# An antibody Fv against a bacterial YcfA-like protein

Target sequence: MKSVSGKHFAWLLEKRGWLLVRINGSHHVYMKPGNSARISVPVHGNDDLKIGLLRHFMKVAGITEEDL

Starting antibody: VH: EVQLVESGGGLVQPDGSLRLSCAVSGYSDDIGSYMNWIRQTPGKGLEWVASVRWSDNKLYNPSVKGRITISRDGSKNTFYLQMNSLRAEDTAVYYCAKLEAFDEYLILAVWGQGTLVTVSS VL: DIQLTQSPSSLSASVGDRVTITCRASKSISNDGDNTFNWYQQKPGRAPKLLIYAASNLESGVPSRFSGSGSGTDFTLTISSLQPEDFATYYCQQKYFGFFTFGQGTKVEIK

Modelled complex:
Amino acid sequence: MKSVSGKHFAWLLEKRGWLLVRINGSHHVYMKPGNSARISVPVHGNDDLKIGLLRHFMKVAGITEEDL
Amino acid sequence: EVQLVESGGGLVQPDGSLRLSCAVSGYSDDIGSYMNWIRQTPGKGLEWVASVRWSDNKLYNPSVKGRITISRDGSKNTFYLQMNSLRAEDTAVYYCAKLEAFDEYLILAVWGQGTLVTVSS
Amino acid sequence: DIQLTQSPSSLSASVGDRVTITCRASKSISNDGDNTFNWYQQKPGRAPKLLIYAASNLESGVPSRFSGSGSGTDFTLTISSLQPEDFATYYCQQKYFGFFTFGQGTKVEIK
Repeated sequence: MKSVSGKHFAWLLEKRGWLLVRINGSHHVYMKPGNSARISVPVHGNDDLKIGLLRHFMKVAGITEEDL
Repeated sequence: EVQLVESGGGLVQPDGSLRLSCAVSGYSDDIGSYMNWIRQTPGKGLEWVASVRWSDNKLYNPSVKGRITISRDGSKNTFYLQMNSLRAEDTAVYYCAKLEAFDEYLILAVWGQGTLVTVSS
Repeated sequence: DIQLTQSPSSLSASVGDRVTITCRASKSISNDGDNTFNWYQQKPGRAPKLLIYAASNLESGVPSRFSGSGSGTDFTLTISSLQPEDFATYYCQQKYFGFFTFGQGTKVEIK
């Protein structure tokens, strides 16, 4: 599975209709109208997300490996 | 410090087109960097028109969708509002405004001086 | 779609008066997650200026005579002792995800 940074994943979320609602330190909190989930993306420059966290976010947002 | 200067306002005939510009100094293309156009009329007061995000993702007020397009240039220091099929109700002072983080909240905190658009009836 | 209704539409008051402006939302605003409620001041010929964010947080540089309160659908802006420089129009505003709505404004005139 391709690795991606927090910033790149935030970009993918925005393309999928997720909207930034809060910023807590390095964590950028995304929500989507009609969805109860909150996706708190850590953004540290261009550092990649840990693979387990990336898989969790992808599952919540309905993002596939093809979308990466 | 971020500063915003609107230009391109003026008199235009109904069904006409006009392009507004927002020159931005101190702009950073960070995740929280969202640019907006807000317009103000005596009848409807302040009305949000459109926004564009650092990701180039765009949102529009349903009242203007299909007639108005927000965009930015490749250098990301100038933002535009292209207005087509103009109507009398589009007569307003148009502000550009930047969303800023205050604590955890995202607030429209930085505004330009506005540019007047008049659509003759 | 959240509509904001301010009351009154205008008022006249003397320097030193306590002034209260209300804003009613058509749906509840929690200032949590997907929505946030704010107050702006606008003087003639100028852009709106942020006064209060998230219902009750005073913006830096705003005089302490300004305060905000309320929750749910009912919000209040108070000026405890009106000053000559407070002649302005005041707007409530909410943000719902990436969408913004403003109240119609309240014009405050100094007697």

The site on the YcfA-like protein combines a helix, bearing K7, A10, W11, E14 and K15, with a strand running from L19 to N24. Nearby residues, including H28, M31, P33 and R38, complete it. In the starting design, CDR-H2 meets the helix around E14, CDR-H3 lies along the strand, CDR-L1 gathers around R22, and CDR-L3 covers a largely nonpolar patch that includes L19, V21 and M31.

Antibody residues carry the prefix H: or L: for the heavy or light chain and are numbered sequentially along each. Target residues have no prefix. All structures and all shifts in binding described here are computed, with no experiment to confirm them. Each mutant is made from the running best, initially the starting design, and compared with it.

## H:R53→H

The swap H:R53→H gives a poorer predicted binder. Arginine rests against E14, and histidine keeps that contact while adding a hydrogen bond. H:N57 also gains a bond to E14, but H:W54 and H:S55 lose theirs, so the rearranged network may cost more than it returns.

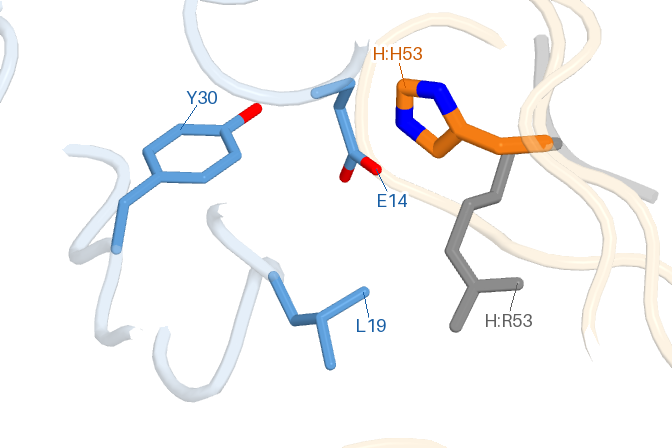
H:R53→H beside E14, L19 and Y30, with the old side chain gray, the new one orange and target residues blue. These views use one predicted model apiece and draw its polar contacts as dashes; the text follows the consensus of the predictions, so the two can differ.

## H:I31→T

With H:I31→T, predicted binding is about the same. Isoleucine in this CDR-H1 position touches K7, H28 and V43, whereas the smaller threonine reaches only K7. The contacts with H28 and V43 seem to contribute little. The swap is not kept.

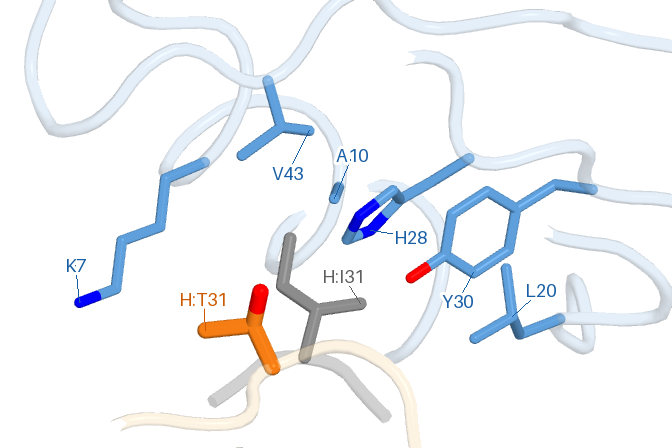
H:I31→T among target residues including K7, H28 and V43.

## H:S55→E, H:E104→N and L:T36→S

Combining H:S55→E, H:E104→N and L:T36→S makes predicted binding far weaker. Glutamate at H:55 loses serine's contacts with W11, E14 and K15, plausibly because it brings a negative charge toward E14. Serine at L:36 drops the hydrogen bond to R22. Asparagine at H:104 keeps the backbone bond to I23 but shifts its packing from R22 to I23 and N24. The cost cannot be assigned to any one swap.

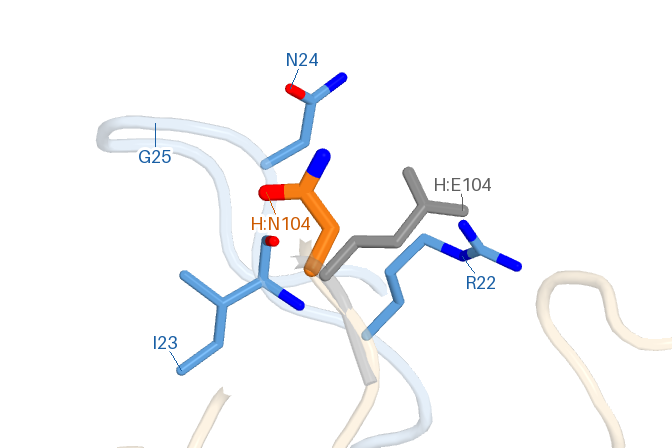
H:E104→N alongside R22, I23, N24 and G25.

## L:T36→D

The L:T36→D mutant is a better predicted binder. Threonine's hydrogen bond to R22 becomes a salt bridge, and across the interface H:N57 gains a hydrogen bond to K15. CDR-L1 already holds R22 through backbone hydrogen bonds, and aspartate probably helps by adding a complementary charge beside an arginine that is held in place. This mutant becomes the running best.

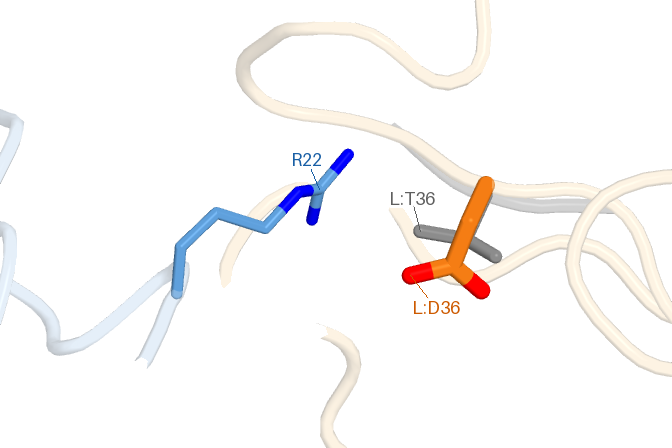
L:T36→D next to R22.

## H:R53→Y, H:Y105→D and L:D34→Y

Carrying H:R53→Y, H:Y105→D and L:D34→Y, the antibody is less likely to bind, by the model. In the running best H:R53 forms a salt bridge with E14, which tyrosine trades for contact with L19. Tyrosine at L:34 adds V21 to an existing contact with M31. Aspartate at H:105 replaces packing against R22 with a salt bridge, but L:D36 loses its own, suggesting that the new charge displaces a partner without reinforcing the site.

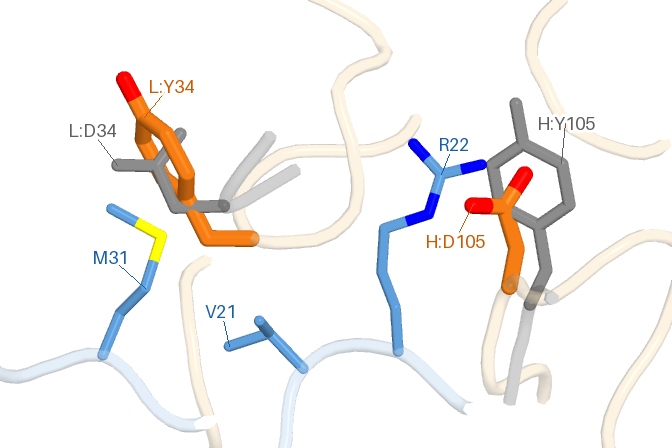
L:D34→Y and H:Y105→D around V21, R22 and M31.

## H:D30→L, H:I31→R and H:E104→Q

Predicted binding is weaker after H:D30→L, H:I31→R and H:E104→Q. Neither residue at H:30 makes lasting contact with the target, and glutamine at H:104 preserves the old contacts while reaching N24. Arginine at H:31 gives up isoleucine's packing and puts a positive charge near K7. Repulsion is a reasonable suspect, although this swap is not tested alone.

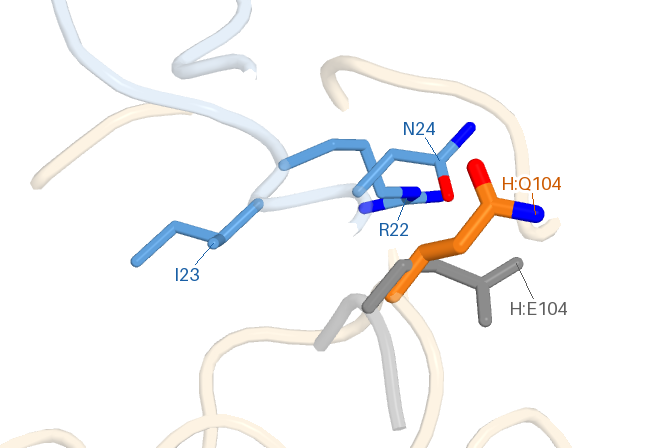
H:E104→Q beside R22, I23 and N24.

## H:I31→W

H:I31→W yields a poorer predicted binder. Tryptophan touches K7, H28 and V43 just as isoleucine does, but hydrogen bonds disappear elsewhere, including those from H:Y34 to E14 and H:N57 to K15. The large ring may nudge the neighboring loops without finding a new partner of its own.

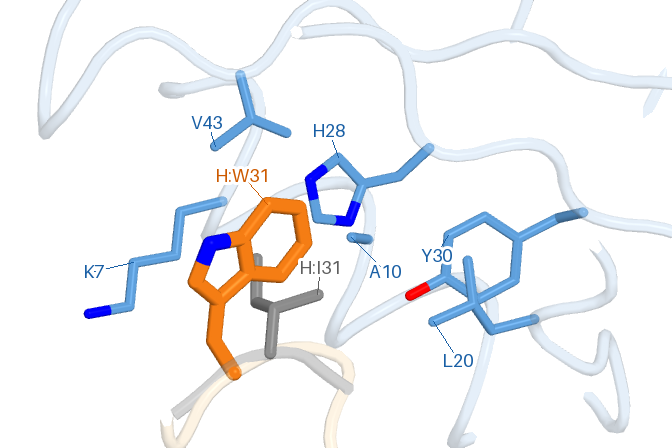
H:I31→W with nearby target residues, including K7, H28 and V43.

## L:F100→Y

The swap L:F100→Y leaves predicted binding essentially unchanged. Neither ring at this CDR-L3 position engages the target steadily, so the added hydroxyl has no evident partner there. The running best retains phenylalanine.

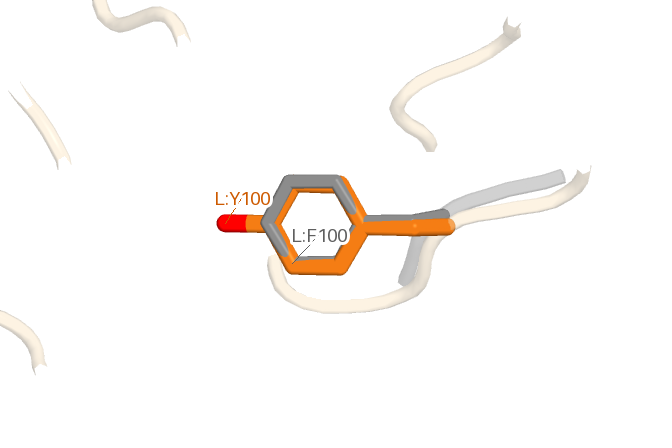
L:F100→Y, with no target residue near enough to be drawn.

## H:R53→H, H:N57→A and L:F97→T

Together, H:R53→H, H:N57→A and L:F97→T produce a much poorer predicted binder. On the helix, histidine exchanges the E14 salt bridge for a hydrogen bond, and alanine loses asparagine's bonds to K15 and the E14 backbone. In CDR-L3, phenylalanine spans L19, V21, M31, K32 and P33, while threonine reaches only V21. Losing polar bonds and broad nonpolar cover at once probably explains the large drop, though their shares are unknown.

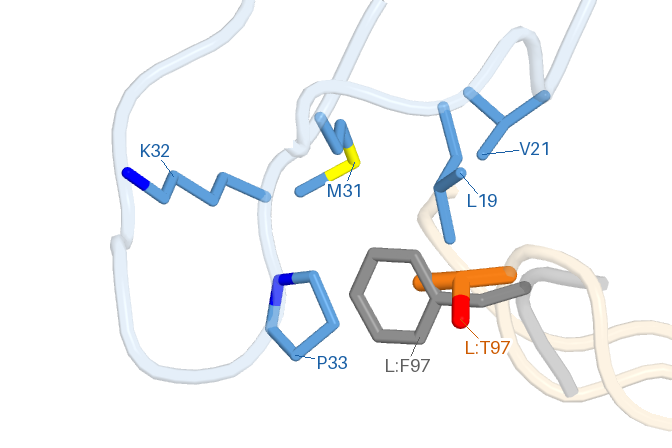
L:F97→T facing L19, V21, M31, K32 and P33.

## H:L59→F

With H:L59→F, predicted binding is weaker. Leucine only grazes L19 in the running best, and phenylalanine settles against it more fully. Meanwhile L:D32 loses its backbone hydrogen bond to R38, and L:D34 leaves M31. The local gain may come at the expense of the light chain's fit.

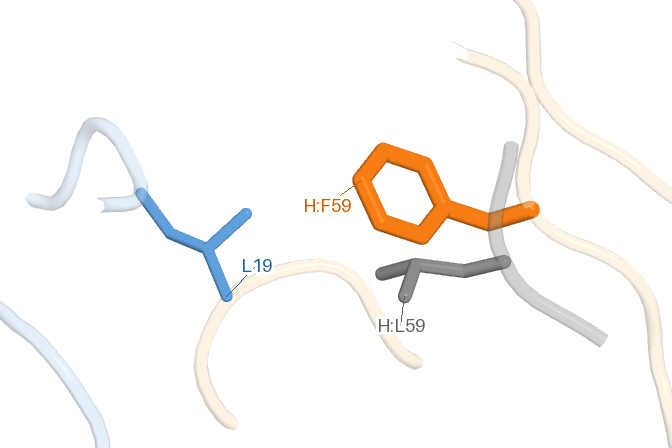
H:L59→F next to L19.

## H:Y34→N, H:S55→L and H:Y105→I

The mutant bearing H:Y34→N, H:S55→L and H:Y105→I is far less likely to bind, by the model. Asparagine at H:34 loses tyrosine's hydrogen bond to E14 and its contact with L20. Leucine at H:55 leans on W11 but lacks serine's bonds to E14 and K15, while isoleucine at H:105 still meets R22. Removing hydroxyl partners from E14 is a likely contributor, since an enclosed carboxylate needs donors to replace the water it sheds.

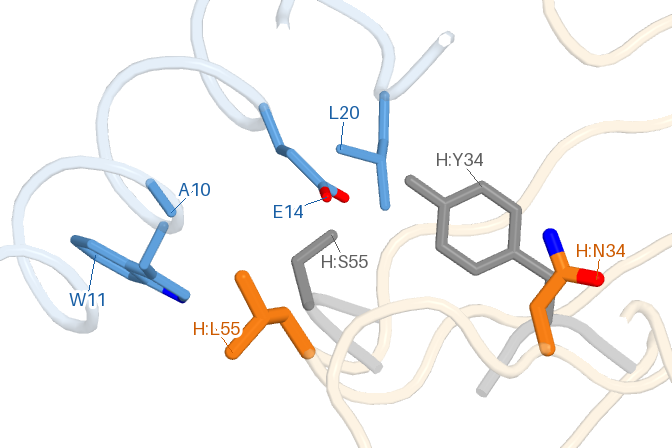
H:S55→L and H:Y34→N near A10, W11, E14 and L20.

## L:G33→A

L:G33→A makes no appreciable difference to predicted binding. Alanine keeps the backbone hydrogen bond to R22 and adds contact with V21. There appears to be room for a methyl group but little reward for it, and glycine stays.

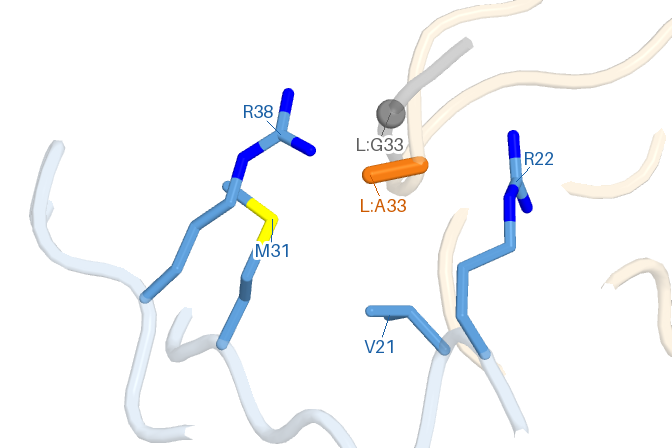
L:G33→A among V21, R22, M31 and R38.

## H:R53→N

After H:R53→N, the antibody is about as likely to bind, by the model. A hydrogen bond to E14 replaces the salt bridge. Elsewhere H:N57 loses its bonds to the helix and H:E104 gains a salt bridge with R22, changes that may offset each other. A positive charge at H:53 thus seems dispensable, though the swap is not carried forward.

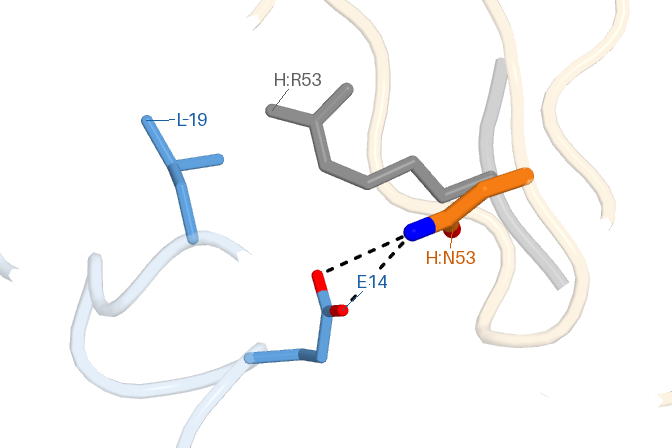
H:R53→N beside E14 and L19.

## L:G33→T

Predicted binding holds roughly level with L:G33→T. Threonine only brushes V21 and R22, and glycine's backbone bond to R22 is lost. The adjacent L:D32 moves its own backbone bond from R38 to R22, which may compensate. The running best is unchanged.

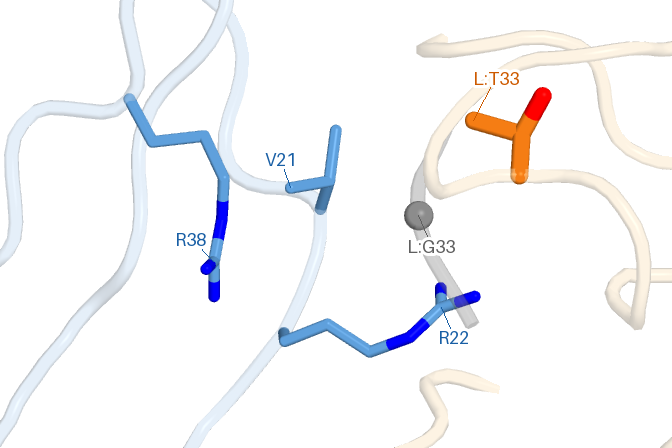
L:G33→T near V21, R22 and R38.

## H:R53→H, H:F102→R and H:E104→I

The combination of H:R53→H, H:F102→R and H:E104→I makes predicted binding stronger. Histidine hydrogen-bonds to E14 in place of the salt bridge, and H:102 has no stable target contact before or after. Isoleucine at H:104 keeps the backbone bond to I23 and extends its packing from R22 to I23 and N24.

A β-branched side chain favors an extended backbone, which could suit pairing with the target strand. Yet no mutant isolates this swap, and histidine alone weakens predicted binding in the starting design, so the gain belongs to the set. All three swaps join L:T36→D in the running best.

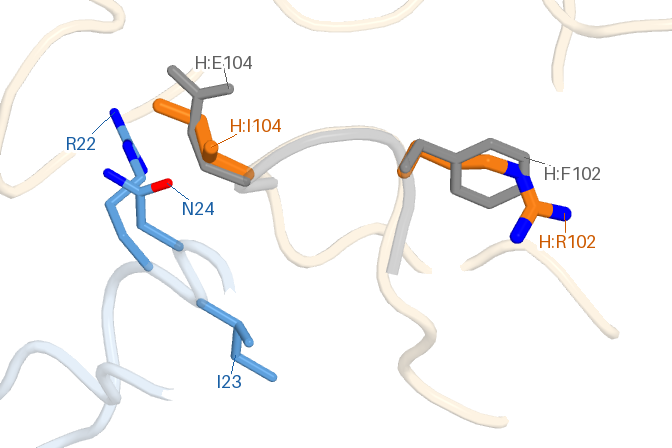
H:E104→I and H:F102→R with R22, I23 and N24.

## H:W54→F

The swap H:W54→F gives a poorer predicted binder. Tryptophan lies across K7, A10, W11 and E14 and hydrogen-bonds to E14, whereas phenylalanine touches only W11. H:H53 and H:S55 also lose their bonds to E14. Indole offers both a broad face and an NH donor, which together may organize this loop against the helix.

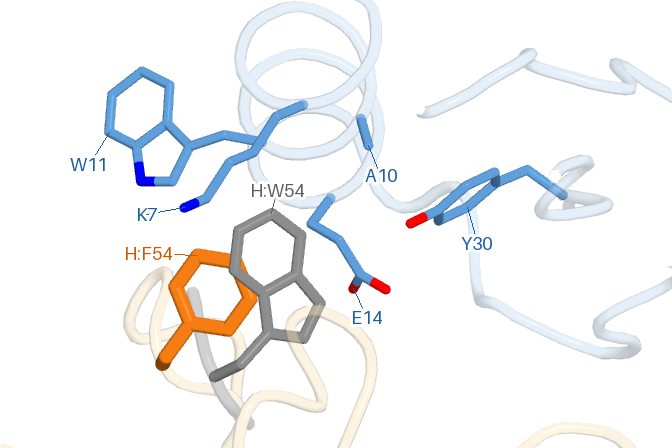
H:W54→F near K7, A10, W11, E14 and Y30.

## H:I104→F, H:Y105→P and L:D34→S

With H:I104→F, H:Y105→P and L:D34→S, the design is less likely to bind, by the model. Phenylalanine retains only the R22 contact and loses the backbone bond to I23. Proline gives up tyrosine's packing against R22, serine scarcely reaches M31, and the L:D36 salt bridge also goes. Proline's constrained backbone may disturb the pairing with the strand, but the swaps cannot be separated.

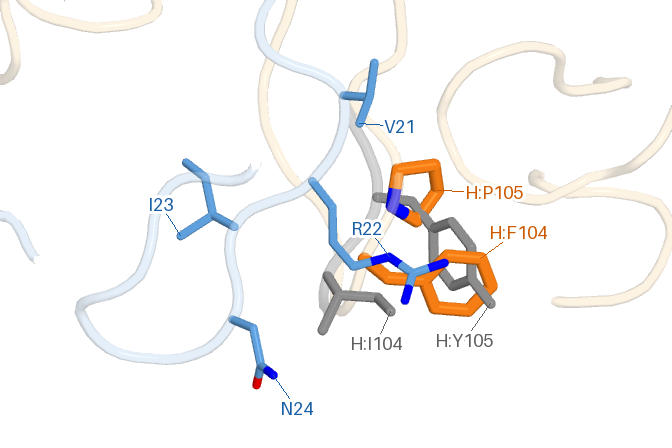
H:I104→F and H:Y105→P along V21, R22, I23 and N24.

## H:L106→S

Predicted binding is far weaker with H:L106→S. Leucine nestles against L20, V21 and I23, a nonpolar surface that a small polar serine is ill suited to cover. The model cannot place this mutant on the target reliably, so its contacts are unknown, but the result suggests that the leucine is an anchor.

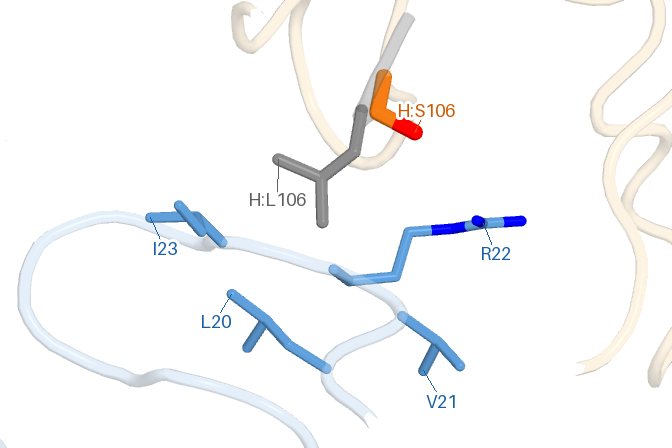
H:L106→S laid onto the running best's pose, beside L20, V21, R22 and I23.

## The resulting design

The best design overall carries L:T36→D, H:R53→H, H:F102→R and H:E104→I. It is a better predicted binder than the start, and its interface is modelled with confidence.

Final antibody: VH: EVQLVESGGGLVQPDGSLRLSCAVSGYSDDIGSYMNWIRQTPGKGLEWVASVHWSDNKLYNPSVKGRITISRDGSKNTFYLQMNSLRAEDTAVYYCAKLEARDIYLILAVWGQGTLVTVSS VL: DIQLTQSPSSLSASVGDRVTITCRASKSISNDGDNDFNWYQQKPGRAPKLLIYAASNLESGVPSRFSGSGSGTDFTLTISSLQPEDFATYYCQQKYFGFFTFGQGTKVEIK

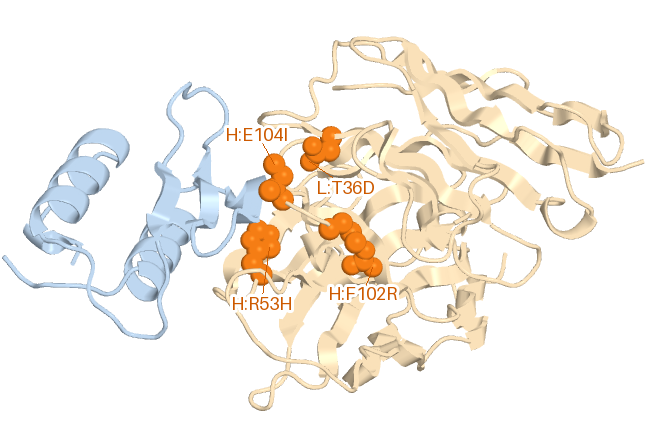
The whole final complex, with the target pale blue, the antibody pale orange and the side chains that differ from the start as orange spheres.

## What the target wants from a binder

Along the strand, the predictions favor nonpolar cover and an intact backbone bond from H:104 to I23. Leucine at H:106 has the clearest support, while the evidence for isoleucine at H:104 and phenylalanine at L:97 comes from combined swaps. At R22 they favor aspartate at L:36, backed by CDR-L1 backbone bonds and packing from H:Y105.

On the helix, they favor tryptophan at H:54 and hydrogen-bond donors around E14 and K15, supplied by H:Y34, H:S55 and H:N57. Position H:53 can hold arginine, asparagine or histidine, although histidine fares differently depending on the accompanying swaps. Modest changes at H:31, L:33 and L:100 are tolerated without benefit.

The predictions argue against shrinking H:L106 or H:W54 and against bulky rings at H:31 or H:59. Less directly, they discourage placing like charges near K7 or E14, stripping E14 of its donors, and changing CDR-H3 in ways that cost L:D36 its salt bridge. Added contact appears most useful when the existing hold on both helix and strand survives.